Mutations in a nanobody designed against a Sediminispirochaeta FeoA family protein

The starting design was a 120-residue nanobody (VHH), modelled against a FeoA family protein from Sediminispirochaeta, or possibly one domain of it. All structures and outcomes here came from computation, and none from an assay. Residues are numbered sequentially along each chain, not by an antibody scheme.

Target: MGQLKEFRAGDNGTVIGFAPGSAQWKSRLLAMGMTVGTAFQVERVAPLGDPVEIMVRGSRITLRKGEAEALLVERRVS

Starting design: QVQLQESGGGLVQPGGSLRLSCAASGLISSTYIMSWYRQAPGKERELVATTYSREDFTQYADSVKGRFTISRDNAKNTVSLQMNSLKPEDTAVYYCNLIEFIRGRYYRYWGQGTQVTVSS

The predicted pose of the binder on its target:
Amino acid sequence: MGQLKEFRAGDNGTVIGFAPGSAQWKSRLLAMGMTVGTAFQVERVAPLGDPVEIMVRGSRITLRKGEAEALLVERRVS
Amino acid sequence: QVQLQESGGGLVQPGGSLRLSCAASGLISSTYIMSWYRQAPGKERELVATTYSREDFTQYADSVKGRFTISRDNAKNTVSLQMNSLKPEDTAVYYCNLIEFIRGRYYRYWGQGTQVTVSS
């Protein structure tokens, strides 16, 4: 289990929760469709892990440092 | 280090109710997420319900909304899942899952599972 910034382009993952103390980011992430159980694929991780671009249900989402740190994720094992 | 013990599974008729319980031991942190997952034979494990120890936030799978209720007792580090109006498709092994947050890192733990069977 790791943080989103540790993923590489092409990696698949699943949202498993939201980090403690992330209430402001949780609302935004939920509005973007990032609920627990949501599958995603990383498209790009910029230097220092900010921003991170992911693909969810065919839509590209760009996450800044706070948003990326608020997501709890695990790599999907095929 | 953290150990999770599920209980409360069993055999029930359609329309019946069961209450699952999960007790966590070995926790260092008071900040954690507890969830129930289930896995039916031949299917992938799926989230059923989740709750946070320090926030009033819960999430349910669409297939169980209105029928299942997750609740927690932070003093005992225990989470329960009240399952009402049970259907044959709820048949699965139910697993407790905990994510513990310690000094900026998080660790995930699984219980051994408890079988729920809904059969007419």

In binder CDR2, Y52 hydrogen-bonded to the backbone of target F18, E55 formed a salt bridge with target K26, and F57 rested against target F18, K26 and L30. Binder Q59 touched target V36 and hydrogen-bonded to its backbone, while framework L47 also lay against V36. From CDR1, T31 met target P20. In CDR3, I99 contacted target I16, F101 covered target P20 and L72, and Y106 lay on target M1 and L72, with a hydrogen bond to the G2 backbone. Binder R108 touched target M1 and I16 and paired with target E74.

Each trial was compared with the parent sequence, meaning the best design up to that point.

Trial 1. E55->Y vs. the parent sequence: predicted to be weaker. Binder E55 had paired with K26 on the target's helix, and the variant had no reliable modelled pose. Tyrosine is neutral, so losing the salt bridge was a plausible cost in this background.

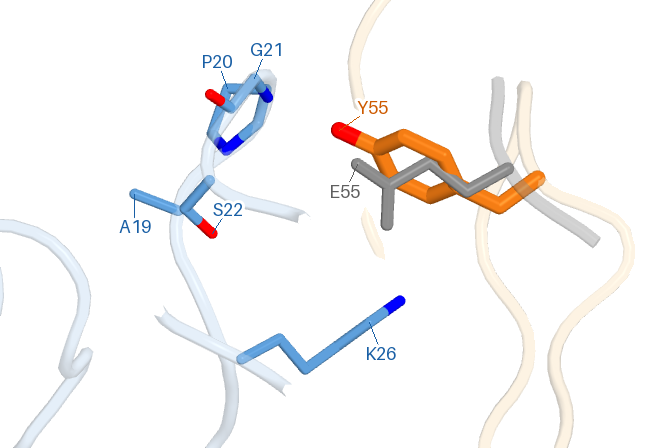
E55->Y laid onto the parent pose near target S22 and K26, with the old side chain gray, the new one orange and target residues blue. Only one of the repeated predictions is pictured each time, with dashes for its possible hydrogen bonds; the text counts only contacts that most of the models share.

Trial 2. Carrying Y52->G, the binder formed a predicted interaction weaker than that of the parent sequence. The hydrogen bond from binder Y52 to the target F18 backbone gave way to an uncertain pose. Glycine has no side chain to reach that strand and may also have loosened CDR2.

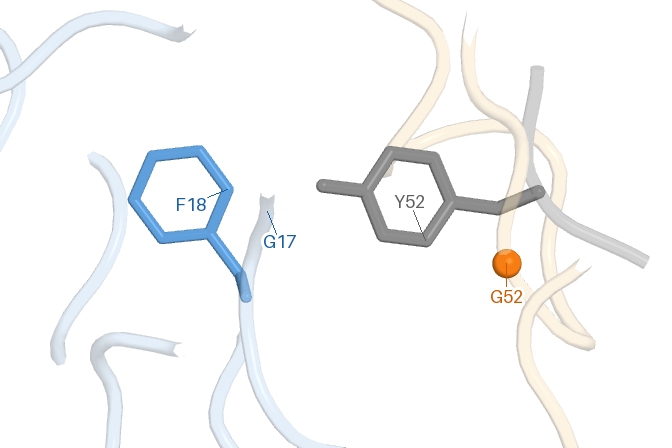
Y52->G beside target G17 and F18.

Trial 3. Here F57->Y + F101->L + R108->A lowered predicted binding. The mutations altered the ring against target F18, K26 and L30, shrank the cover over target P20 and L72, and removed the charge facing target E74. No dependable pose emerged, and the effects could not be separated.

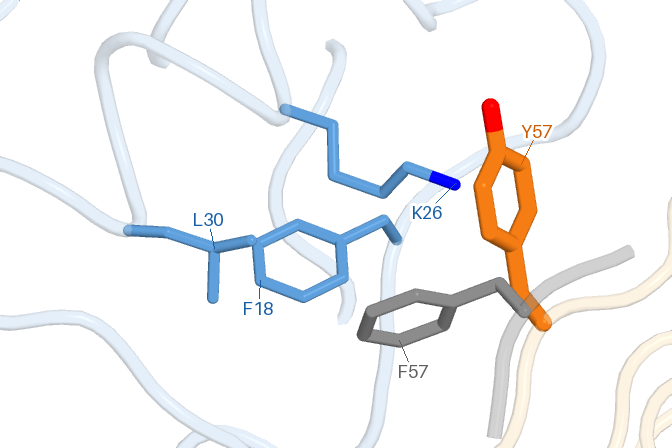
F57->Y laid onto the parent pose beside target F18, K26 and L30.

Trial 4. T31->D vs. the parent sequence: about equivalent in the prediction. Binder T31 had rested on target P20, which the aspartate only grazed, suggesting that this contact contributed little. The parent was kept.

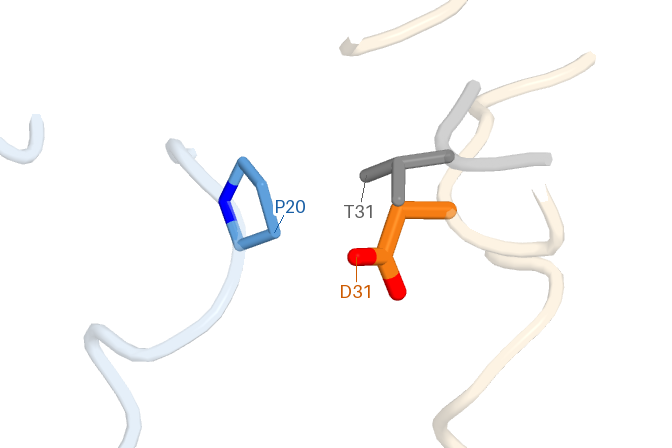
T31->D next to target P20.

Trial 5. With F57->Y + F101->S, the predicted interaction was weaker than the parent's, and the binder could not be placed with confidence. Serine offers little nonpolar surface to target P20 and L72, while tyrosine adds a hydroxyl near target F18 and L30. Either could have been responsible.

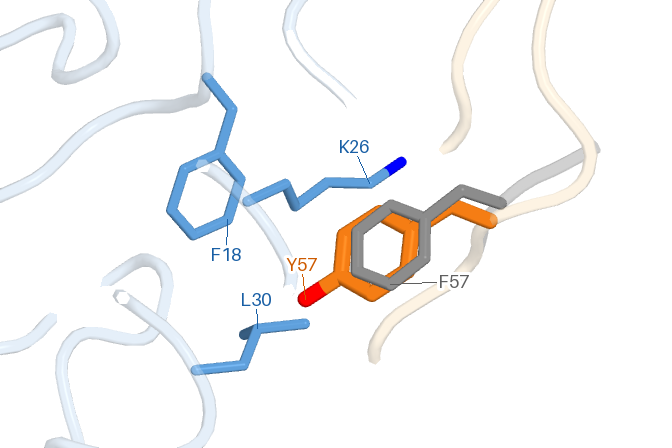
F57->Y with target F18, K26 and L30.

Trial 6. Here Y52->I + E55->A reduced computed binding. Isoleucine lacks the hydroxyl that could bond to the target F18 backbone, and alanine cannot pair with target K26. The pose became uncertain, perhaps because CDR2 gave up these polar anchors together.

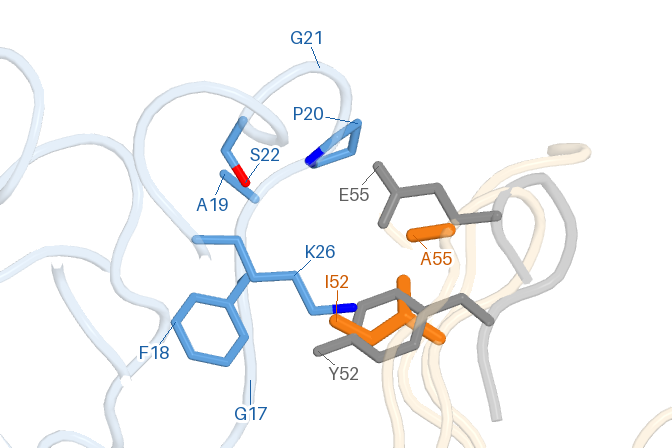
Y52->I + E55->A beside target G17 to S22 and K26.

Trial 7. Y106->R vs. the parent sequence: predicted to be stronger. Arginine kept the contacts with target M1 and L72, as its long aliphatic stem allows, but lost the hydrogen bond to the target G2 backbone. Binder I99 gained contact with target M1, so a better fit around the target's N-terminus may have outweighed that loss. This variant became the parent sequence.

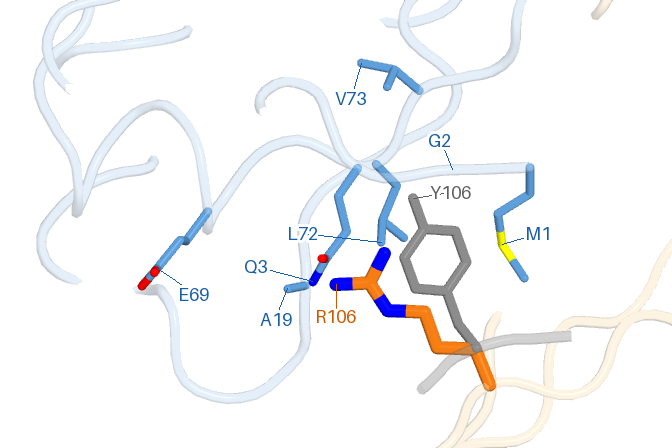
Y106->R among target M1, G2, Q3 and L72.

Trial 8. Carrying I99->V, the binder formed a far weaker predicted interaction than the parent did. Binder I99 had lain against target M1, and the variant had no trustworthy pose. Valine is only one carbon smaller, which suggested that the full reach of isoleucine mattered.

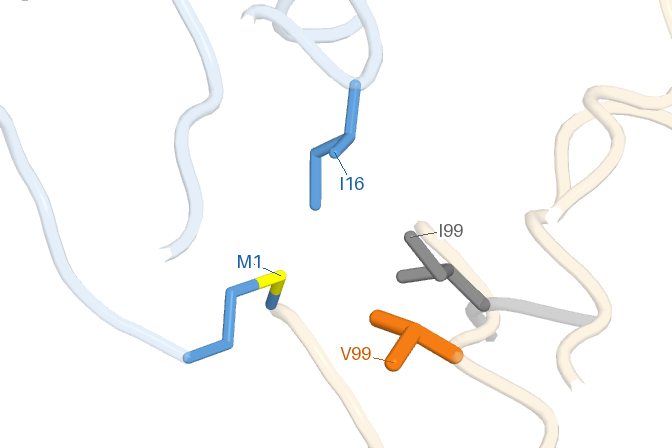
I99->V near target M1 and I16.

Trial 9. Here Y52->K + F101->I + R106->S sharply lowered predicted binding, leaving the pose unresolved. The variant lost the tyrosine bonded to target F18, the ring over target P20 and L72, and the long side chain on target M1. Their separate costs remained unknown.

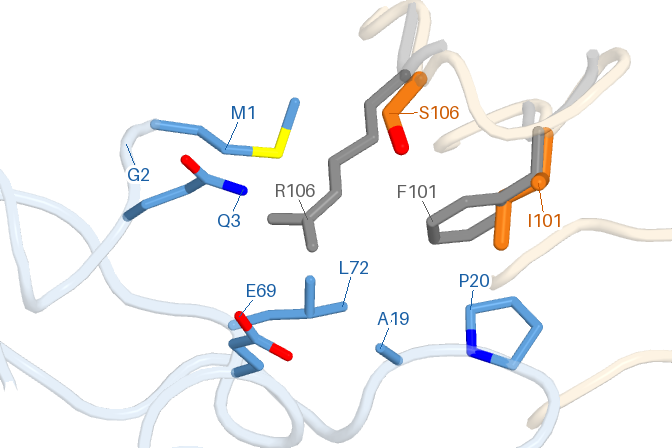
R106->S and F101->I laid onto the parent pose near target M1, P20 and L72.

Trial 10. E55->Y + F101->W vs. the parent sequence: much weaker in the model. The salt bridge to target K26 was removed and the ring on target P20 and L72 was enlarged, with no credible pose resulting. Since E55->Y alone had been unfavorable in trial 1, this said little about tryptophan.

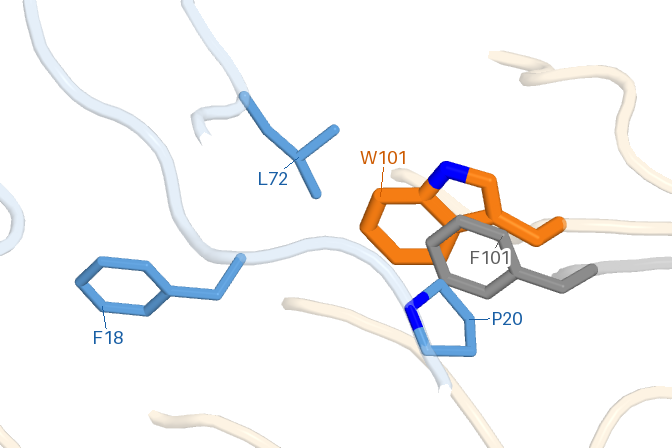
F101->W beside target F18, P20 and L72.

Trial 11. With E55->Y alone, now alongside binder R106, the predicted interaction was far weaker than the parent's. As in trial 1, the pairing with target K26 was lost and no stable placement appeared. Arginine at 106 was evidently not enough to accommodate this tyrosine.

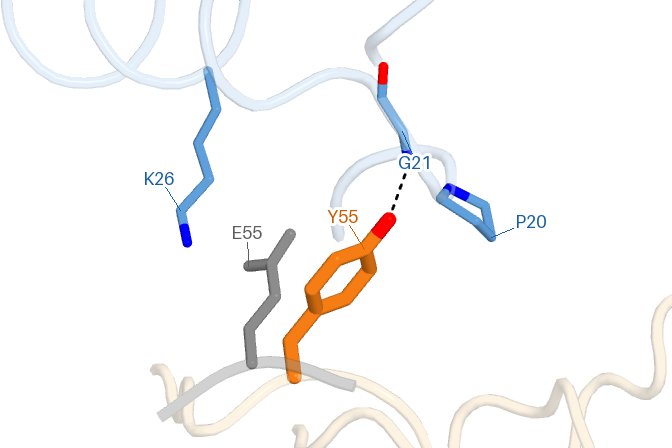
E55->Y near target P20, G21 and K26.

Trial 12. Here T50->V + E55->Y + T58->N raised predicted binding. In place of the salt bridge, binder Y55 hydrogen-bonded to the backbone of target A19, G21 and S22 and leaned on target A23. Binder T50 had only brushed target I16 and V36, whereas the nonpolar V50 settled against V36. Binder Y52 gained packing on target F18, and F57 left target L30. Position 58 made no steady contact before or after. The contrast with trial 11 implied that V50, N58 or both helped CDR2 seat the tyrosine. All three mutations entered the parent sequence.

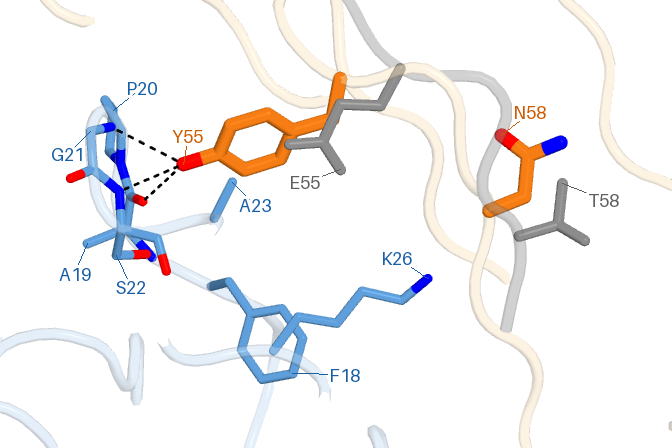
E55->Y and T58->N with target F18 to A23 and K26.

Trial 13. V50->T + Y55->E + R106->Y vs. the parent sequence: predicted to be far weaker. These reversions restored the salt bridge to target K26 and the contact of binder F57 with target L30, but sacrificed the Y55 backbone bonds and firm packing on target V36. Binder Y106 touched target M1 and G2 but could not keep the salt bridge that R106 made with target E6 in this parent. Only N58 still differed from the start, and it did not sustain the gains alone.

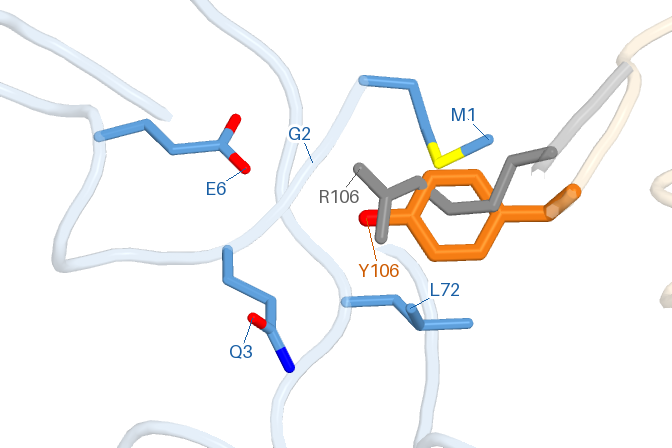
R106->Y near target M1, G2 and E6.

Trial 14. Carrying T31->I + R108->I, the binder formed a much weaker computed interaction than the parent, with no secure pose. Binder T31 had touched target P20, while R108 had touched target M1 and paired with target E74. Position 31 had tolerated aspartate, making the lost salt bridge the likelier cause, though this was not isolated.

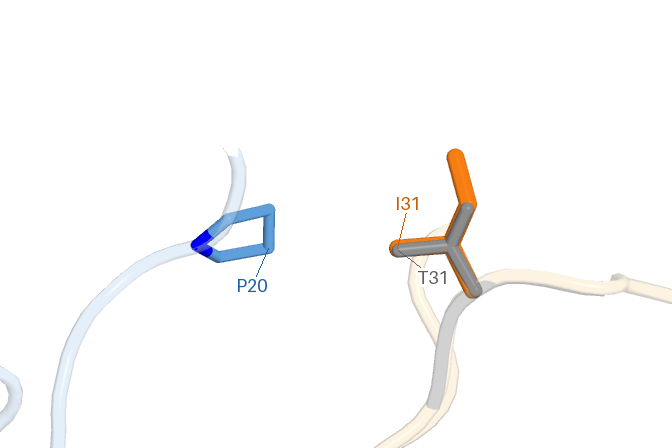
T31->I laid onto the parent pose beside target P20.

Trial 15. Here F57->D + F101->W strengthened predicted binding. Binder D57 traded packing on target F18 and K26 for a salt bridge with K26, giving that lysine an acidic partner again. Binder W101 kept the contacts with target P20 and L72, using a broader ring. Binder Y55 gained packing on target F18, A19 and P20 while losing its bond to the G21 backbone. Neither mutation was tested alone, and both were carried into the parent sequence.

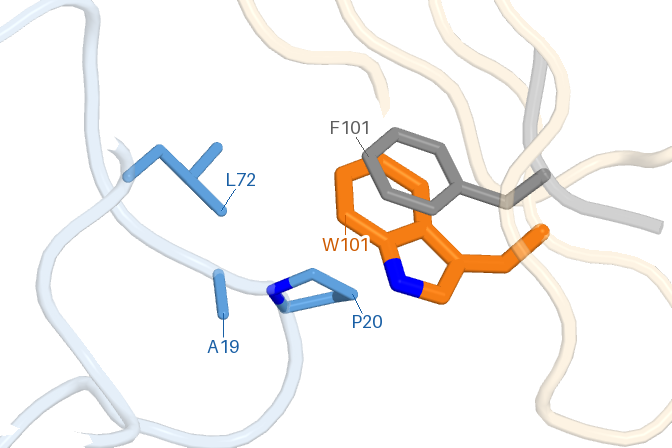
F101->W with target A19, P20 and L72.

Trial 16. Q59->R vs. the parent sequence: far weaker by prediction. Binder Q59 had fitted against target F18 and V36, and the variant could not be positioned reliably. A longer, positively charged side chain probably suited this nonpolar patch poorly.

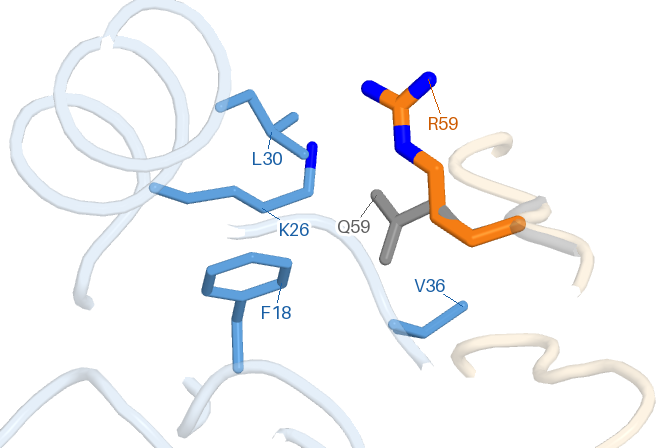
Q59->R laid onto the parent pose near target F18, K26, L30 and V36.

Trial 17. With Y52->N + R106->Q, the predicted interaction fell far below the parent's, and the pose was uncertain. Both replacements were shorter polar residues. Asparagine could hardly reproduce the packing and backbone bond at target F18, and glutamine may have covered target M1 less well.

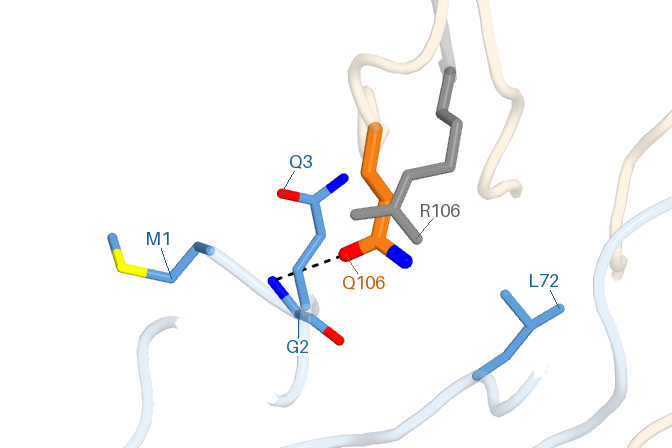
R106->Q near target M1, G2, Q3 and L72.

Trial 18. Here Y52->G + Y55->K + R108->W greatly lowered modelled binding, and no convincing pose remained. The binder lost both tyrosines gripping the target's F18 to A23 stretch, along with its partner for target E74. The new lysine may also have been repelled by target K26.

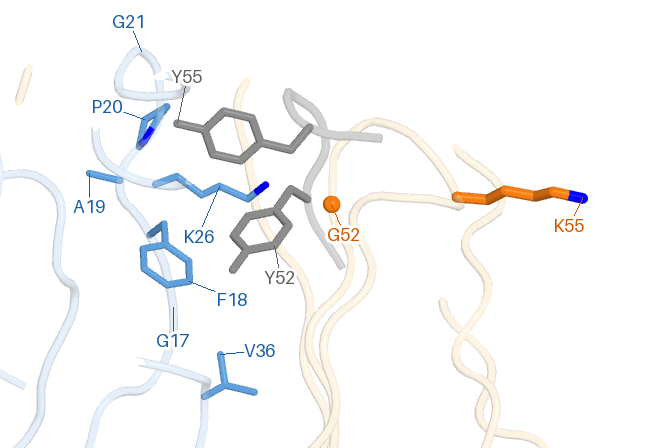
Y55->K and Y52->G laid onto the parent pose near target G17 to G21 and K26.

Trial 19. Y52->F + R108->K vs. the parent sequence: predicted to be much weaker. Although both mutations were conservative, the pose became unreliable. Phenylalanine lacks the hydroxyl for bonding to the target F18 backbone, and lysine has less reach than arginine toward target E74. Either difference could have mattered.

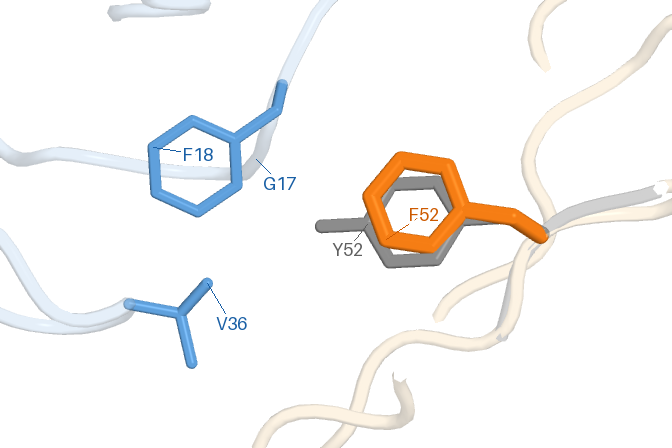
Y52->F laid onto the parent pose beside target G17, F18 and V36.

The best design overall came from trial 15 and carried T50->V + E55->Y + F57->D + T58->N + F101->W + Y106->R. It was predicted to bind far better than the start, with moderate confidence in its interface. In this model, framework E44 also touched target V77 and hydrogen-bonded to its backbone.

Final design: QVQLQESGGGLVQPGGSLRLSCAASGLISSTYIMSWYRQAPGKERELVAVTYSRYDDNQYADSVKGRFTISRDNAKNTVSLQMNSLKPEDTAVYYCNLIEWIRGRRYRYWGQGTQVTVSS

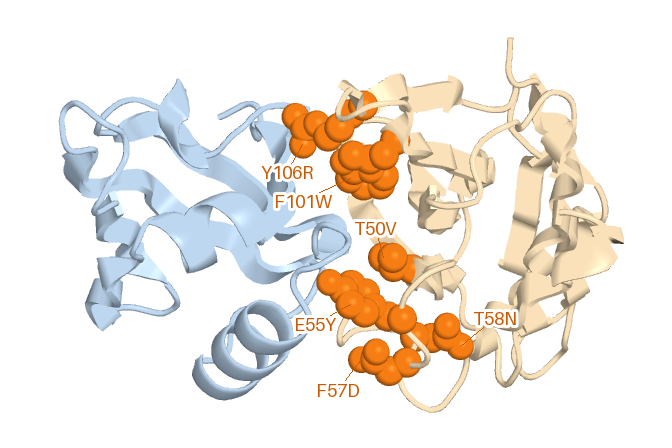
The final complex, with the target pale blue, the binder pale orange and side chains differing from the start as orange spheres.

For this target, the predictions favored a binder that gripped the exposed backbone from F18 to A23 with tyrosines at 52 and 55, the latter only when accompanied by V50 and N58. They favored an acidic partner for target K26, finally supplied by binder D57, and arginine at 108 opposite target E74. The nonpolar surfaces suited valine at 50 and neutral glutamine at 59 against target V36, a large aromatic at 101 over target P20 and L72, and isoleucine at 99 and arginine at 106 on target M1. Binder position 31 appeared more permissive.

The predictions argued against shortening I99, putting arginine at 59, or introducing Y55 on its own. Every variant that replaced Y52 or R108, or placed a nonaromatic residue at 101, also fared worse, although most of that evidence came from combined mutations.